Interviewer: The target is an antenna protein from Kyanoviridae, possibly just one domain of it, and the binder is a 64-residue minibinder.

Target sequence: MDATNGCEEFIRVIEGTYTNKKQAQSDPTGFIWAWIQWINLGDSKLQSRQWYHHDGEVYRERNFIVQKSNDNIILVNHTLEWKPVGCDIQWKVAHDGWKSEGSCTIGDLEVYYTGYLSKGQYRSWDRGFVNGKQVIGNTKSEFIFDRQYKKL

Starting binder: MSKSLEANIEYLEVLKKKYKELHAEVIELSGKGGSPEEIYEIFDDLDDVANMIQEVKRIIKEQQ

Predicted complex (target, then binder):
């Protein structure tokens, strides 16, 4: 297994623009129509941008340093100003792509995350709890983002 | 150009209201077990309105 190929392949697979349109159409009460874009910044760096379809306003942006740790890919989470945020994302090789699962704490916020990445799809479910009460994230299930092949 | 800016700002609010109305319609239809075809058609309308919102926002930004 090629270690360099692992990070570069992960970046090649994840970069792109995705939307959960099919999910939002199938369950409009459960899921707002949203977008996530993964941008390859070069030098093993990625940026994510998320926005809602209705207004096009980016509501979350993060920078990541892509690292390899043993057989895992680690996204080291940063602000756009390259300040560490915590809650780094660990991705493990899976049958048809990568899967992530983990937890972290930022102050009194407990975060649980799961994710899935394949050539055509990106899924994420980030849930945040304060004193056992969910204050962040979709309460129903993961967002399912399908890759868009049309450029905008 | 200044009148065009004010008109575009007003139009943007009309479009946002239209989007909210369409979204509420699809929520209600989904709750009543509406057909996928009916829901998809409203989503096409949502997409059209969202695209107009993005274009008007771009124009307003250029005017400022």
């Amino acid at each position: 297994m090629d270690a360099t190929n692992g990070c570069e392949e992960f970046i090649r697979v994840i970069e792109g623009t995705y939307t959960n349109k099919k999910q939002a159409q199938s369950d409009p009460t459960g899921f707002i129509w949203a977008w996530i874009q993964w941008i390859n910044l070069g030098d093993s760096k990625l940026q994510s941008r998320q926005w809602y379809h209705h207004d096009g306003e980016v509501y979350r942006e993060r920078n990541f340093i892509v690292q390899k740790s043993n057989d895992n890919i680690i996204l080291v989470n940063h602000t756009l100003e390259w300040k560490p945020v915590g809650c780094d994302i660990q991705w493990k090789v899976a049958h048809d792509g990568w899967k992530s699962e983990g937890s972290c704490t930022i102050g009194d916020l407990e975060v649980y995350y799961t994710g899935y990445l394949s050539k055509g799809q990106y899924r994420s479910w980030d849930r945040g709890f304060v004193n056992g009460k969910q204050v962040i994230g979709n309460t129903k299930s993961e967002f399912i983002f399908d890759r868009q092949y049309k450029k905008l | 150009m200044s009148k065009s800016l004010e008109a575009n700002i007003e139009y943007l609010e009309v479009l946002k209201k239209k989007y909210k109305e369409l979204h509420a319609e699809v929520i209600e239809l989904s709750g009543k077990g509406g057909s996928p075809e009916e829901i998809y058609e409203i989503f096409d309308d949502l997409d059209d309105v969202a695209n107009m919102i993005q274009e008007v926002k771009r124009i307003i930004k250029e005017q400022q």

Where do they meet?

Designer: Two binder helices face a target site formed by a short helix carrying Lys21, Ala24, Gln25 and Ser26, a loop with Asp27, Pro28, Thr29 and Trp33, and a stretch from Tyr52 to Glu57. All structures and outcomes here are computed, not measured.

Interviewer: What does A50V do?

Designer: Predicted affinity decreases. Ala50, on the binder's second helix, rests against the target's His53, and with valine no reliable pose emerges. A branched side chain may be too bulky there, so alanine stays.

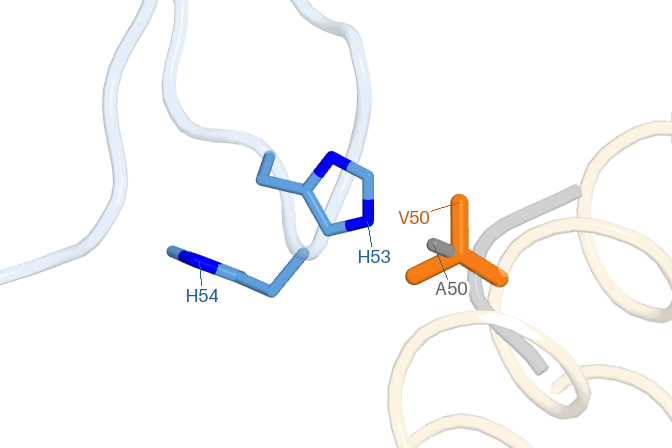
A50V beside target His53 and His54, with the old side chain gray, the new one orange and target residues blue. The close-ups each come from a single predicted structure, whose polar contacts are dashed; only those that persist from model to model count as bonds in the text.

Interviewer: And S30H, on the first helix?

Designer: It is predicted to be helpful, and this variant becomes the current lead. Both residues touch the target's Pro28, but histidine's flat ring probably covers the proline better.

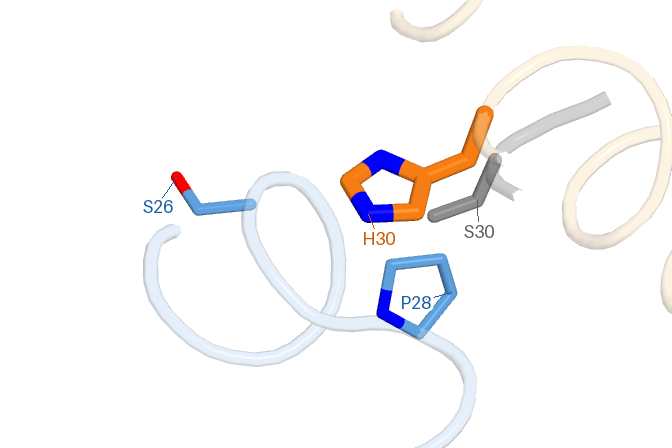
S30H with target Ser26 and Pro28.

Interviewer: How does F43Y fare?

Designer: The predicted effect is negative. Binder Phe43 lies against the target's Ala24, Gln25 and Trp33, while the tyrosine variant has no dependable placement. The added hydroxyl may be awkward to accommodate there.

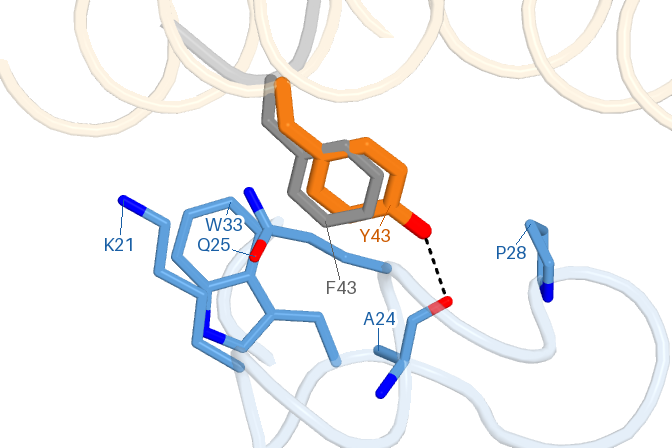
F43Y among target Lys21, Ala24, Gln25, Pro28 and Trp33.

Interviewer: What about Y19L?

Designer: Predicted affinity decreases sharply. Tyr19, on the first helix, leans on the target's His54. Leucine is shorter and lacks a ring to lay against histidine, which may be why the pose becomes uncertain.

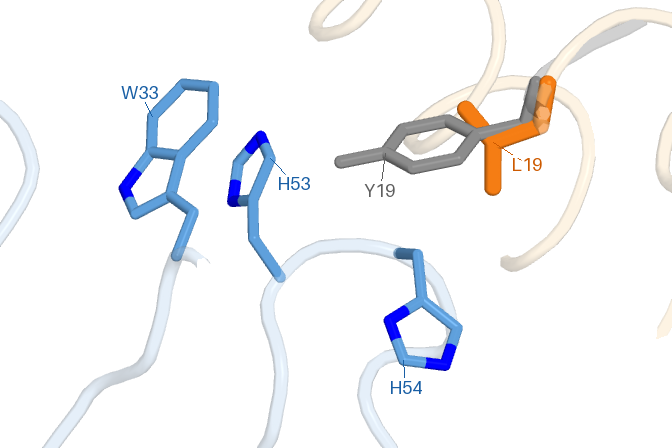
Y19L overlaid on the earlier pose, near target Trp33, His53 and His54.

Interviewer: And Y19W?

Designer: That is predicted to be deleterious, though less so than leucine. Again the pose is uncertain. An aromatic ring may partly suit the target's His54, but tryptophan is bulkier and lacks the hydroxyl. Tyr19 stays.

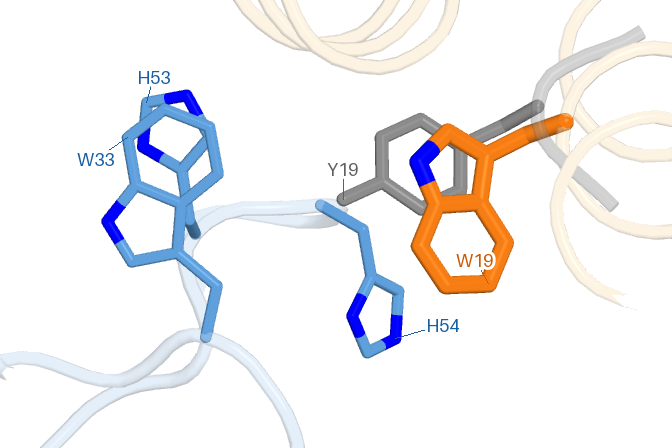
Y19W near target Trp33, His53 and His54.

Interviewer: What happens with Q54Y?

Designer: Predicted affinity increases greatly, making this the current lead. Gln54, on the second helix, only grazes the target's His53 and Gly56. Tyrosine hydrogen-bonds to both the backbone and side chain of His53 and lies against Asp55 and Gly56. Its rigid ring and polar tip seem well matched to this loop.

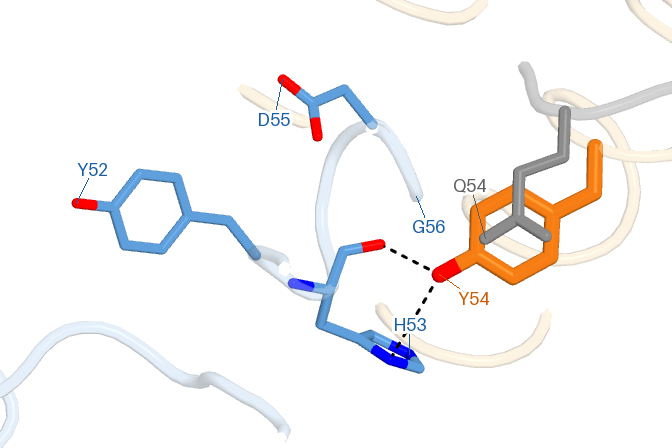
Q54Y with target Tyr52, His53, Asp55 and Gly56.

Interviewer: What does Y19Q do?

Designer: It is predicted to be very harmful, with no trustworthy pose. Glutamine can hydrogen-bond but offers the target's His54 no aromatic face. Taken together, the three replacements suggest that tyrosine's particular shape matters.

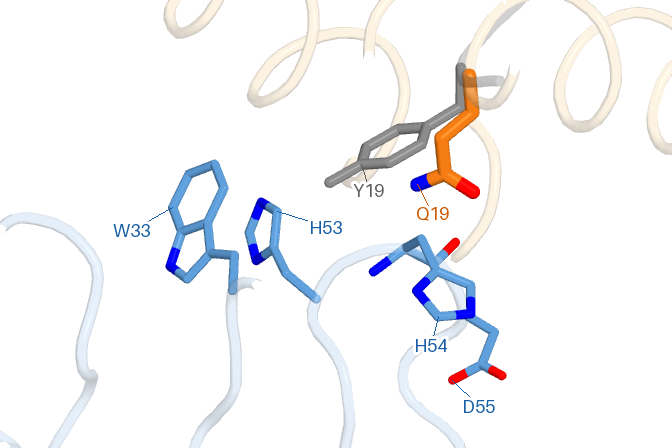
Y19Q overlaid on the earlier pose, near target Trp33, His53, His54 and Asp55.

Interviewer: How about L46A/K57Q?

Designer: The predicted effect is strongly negative, and the binder has no clear placement. In the current lead, Lys57 forms a salt bridge with the target's Glu57 and a hydrogen bond to the Asp55 backbone, while binder Leu46 just brushes target Trp33. Glutamine removes the charge and alanine may loosen helix packing, but their effects cannot be separated.

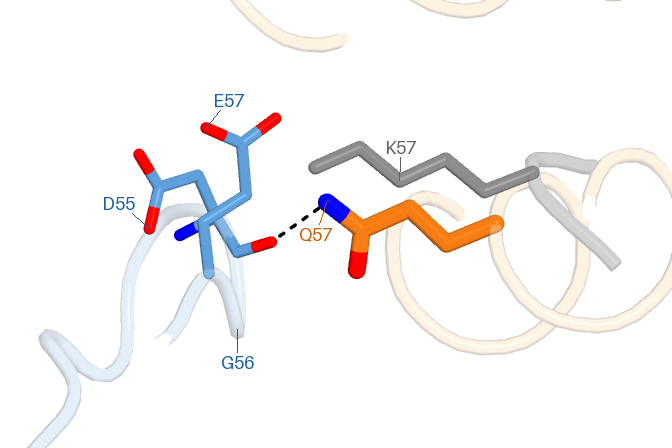
K57Q with target Asp55, Gly56 and Glu57.

Interviewer: And V26L/H30F?

Designer: Predicted affinity decreases steeply, and the pose is unresolved. The binder's Val26 and His30 both touch target Pro28, and in the current lead His30 also hydrogen-bonds to the target's Ser26 backbone. Phenylalanine cannot make that bond, and leucine may crowd the proline. Either could be responsible.

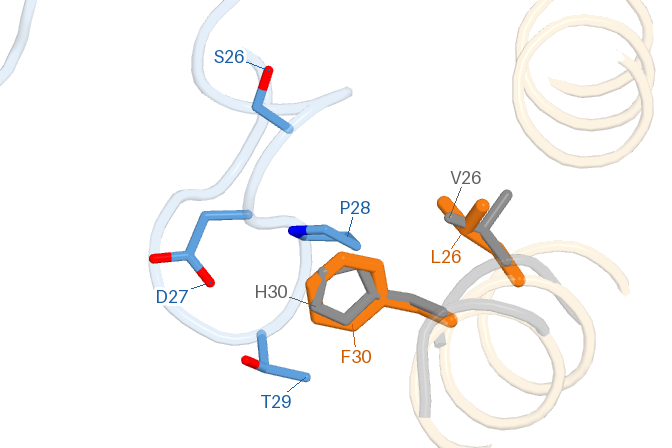
V26L and H30F beside target Ser26, Asp27, Pro28 and Thr29.

Interviewer: What comes of F43Y/I53L?

Designer: The pair is predicted to be highly deleterious. Binder Tyr43 hydrogen-bonds to the target's Ala24 backbone but loses phenylalanine's contact with Lys21, which forms a salt bridge with binder Asp44. Leu53, like the binder's isoleucine before it, only skims target His54, now also Asp55. Meanwhile, binder His30 loses its bond to target Ser26, and Ile39 its contact with Gln25. The new polar contacts apparently fail to compensate, consistent with F43Y alone, though I53L may contribute.

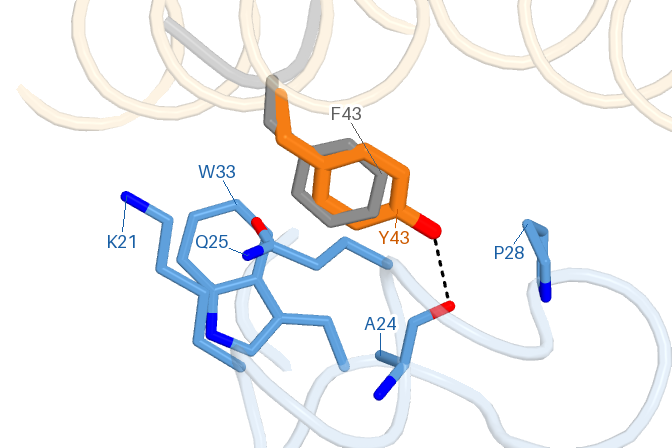
F43Y with target Lys21, Ala24, Gln25, Pro28 and Trp33.

Interviewer: What about I39Y/Y54Q?

Designer: Predicted affinity decreases by a wide margin, leaving no credible pose. Reverting binder Tyr54 gives up the ring and hydroxyl that engage target His53, which probably explains much of it. Binder Ile39 sits against target Gln25, and tyrosine's effect there is not isolated.

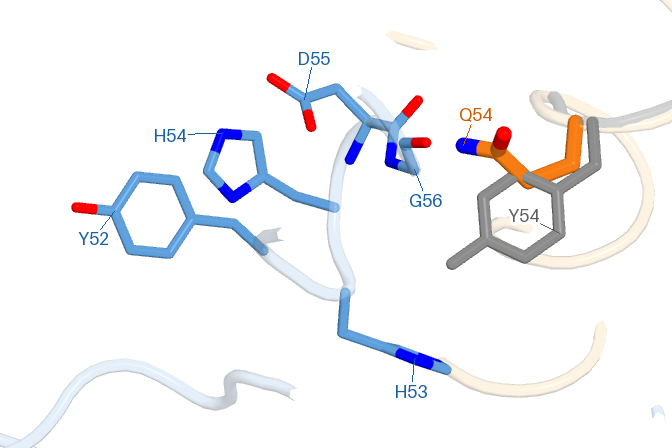
Y54Q overlaid on the earlier pose, beside target Tyr52 through Gly56.

Interviewer: And I27R/H30N?

Designer: Together they are predicted to be very harmful, and the docking is uncertain. Binder Ile27 covers the target's Pro28 and Thr29, and His30 also meets Pro28. Arginine brings charge and asparagine removes a ring, perhaps thinning the cover over that proline, but neither can be blamed alone.

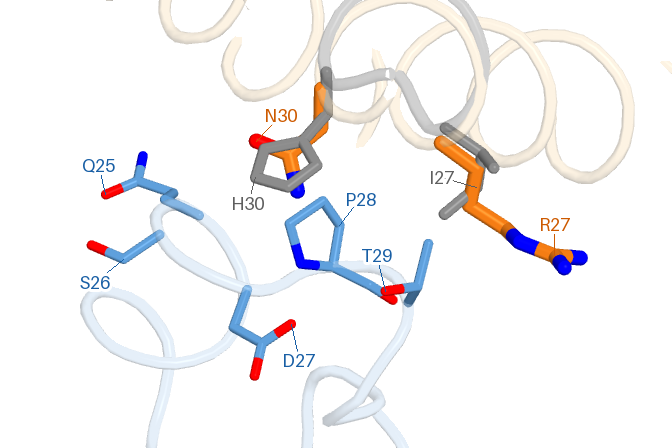
I27R and H30N overlaid on the earlier pose, near target Gln25 through Thr29.

Interviewer: How does G31L/P36Q fare?

Designer: It is predicted to be beneficial and becomes the current lead. Neither original residue makes steady contact. Now binder Leu31 rests on the target's Thr29 and binder Gln36 hydrogen-bonds to the target's Gln25 backbone, although His30 loses its bond to Ser26. Both edits extend the interface, and replacing glycine and proline may also steady the helices, so the credit goes to the pair.

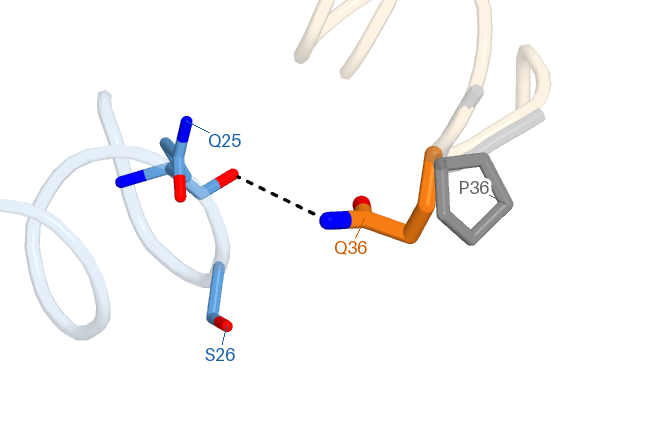
P36Q with target Gln25 and Ser26.

Interviewer: What does I27K do?

Designer: It is predicted to be neutral, so Ile27 stays. Lysine still touches the target's Pro28 and Thr29, probably through its hydrocarbon stem. Binder Gln36 loses its bond to target Gln25, and Phe43 its contact with Lys21, at no evident cost.

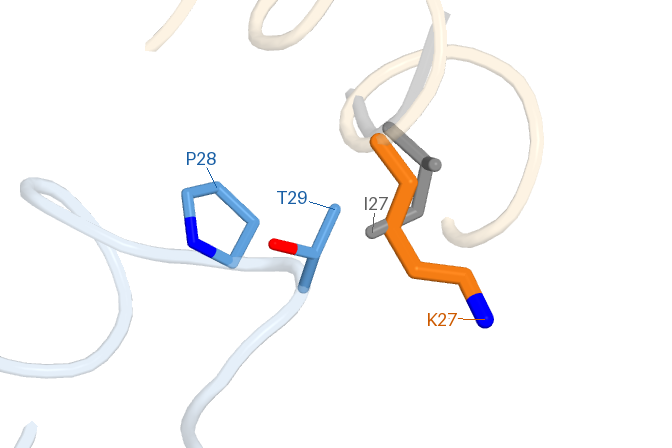
I27K beside target Pro28 and Thr29.

Interviewer: And K18E/A24M?

Designer: That pair is predicted to be harmless, but brings no gain and is not kept. Neither first-helix position steadily touches the target, before or after. Binder Ile27's contact with target Thr29 and Gln36's bond to target Gln25 drop out, seemingly without consequence.

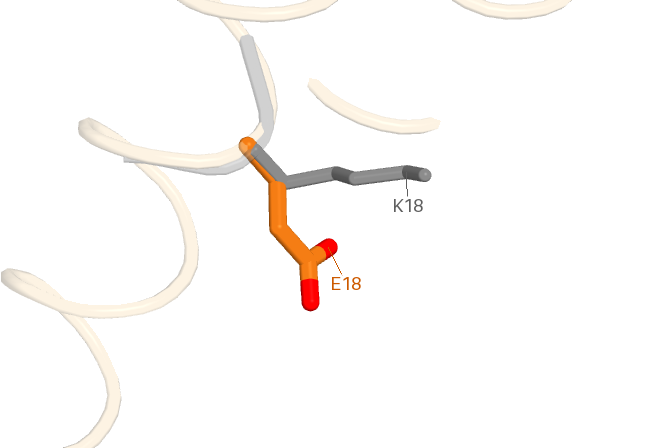
K18E, with no target residue close enough to draw.

Interviewer: What about V26Q?

Designer: Predicted affinity decreases markedly. Glutamine still touches the target's Pro28, and binder Gln36 loses its bond to target Gln25. That bond also vanishes in the neutral variants, so the contacts do not explain the drop. Possibly the proline suits compact, nonpolar valine better than a longer, polar side chain.

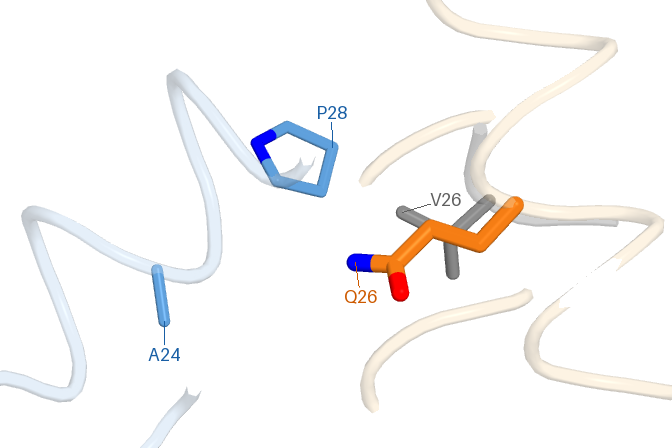
V26Q near target Ala24 and Pro28.

Interviewer: Which design is best overall?

Designer: The one carrying S30H/G31L/P36Q/Q54Y. Its predicted affinity is far above the starting binder's, and its interface is modelled with confidence.

Final binder: MSKSLEANIEYLEVLKKKYKELHAEVIELHLKGGSQEEIYEIFDDLDDVANMIYEVKRIIKEQQ

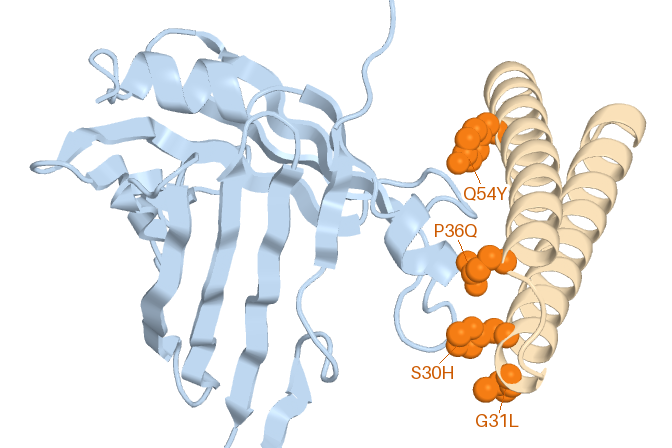
The final complex, with the target pale blue, the binder pale orange and side chains that differ from the start as orange spheres.

Interviewer: So what does this target want from a binder?

Designer: Around the target's His53 and His54, the predictions favor tyrosine at binder positions 54 and 19, with a small alanine at 50. They retain Lys57 opposite the target's Glu57, though it is only changed as part of a pair. In the middle, they favor Phe43 against target Ala24, Gln25 and Trp33. The binder's Ile39 and Tyr40 also meet Gln25, and its Asp47 hydrogen-bonds to His53, but their individual worth is untested.

Over the target's Pro28 and Thr29, the predictions favor compact Val26 and the ring of His30 on the binder, with Leu31 and Gln36 together extending the contact. Binder position 27 accepts isoleucine or lysine. They disfavor leucine, tryptophan or glutamine at binder position 19, glutamine at 26 or 54, a hydroxyl on the ring at 43, and valine's extra bulk at 50.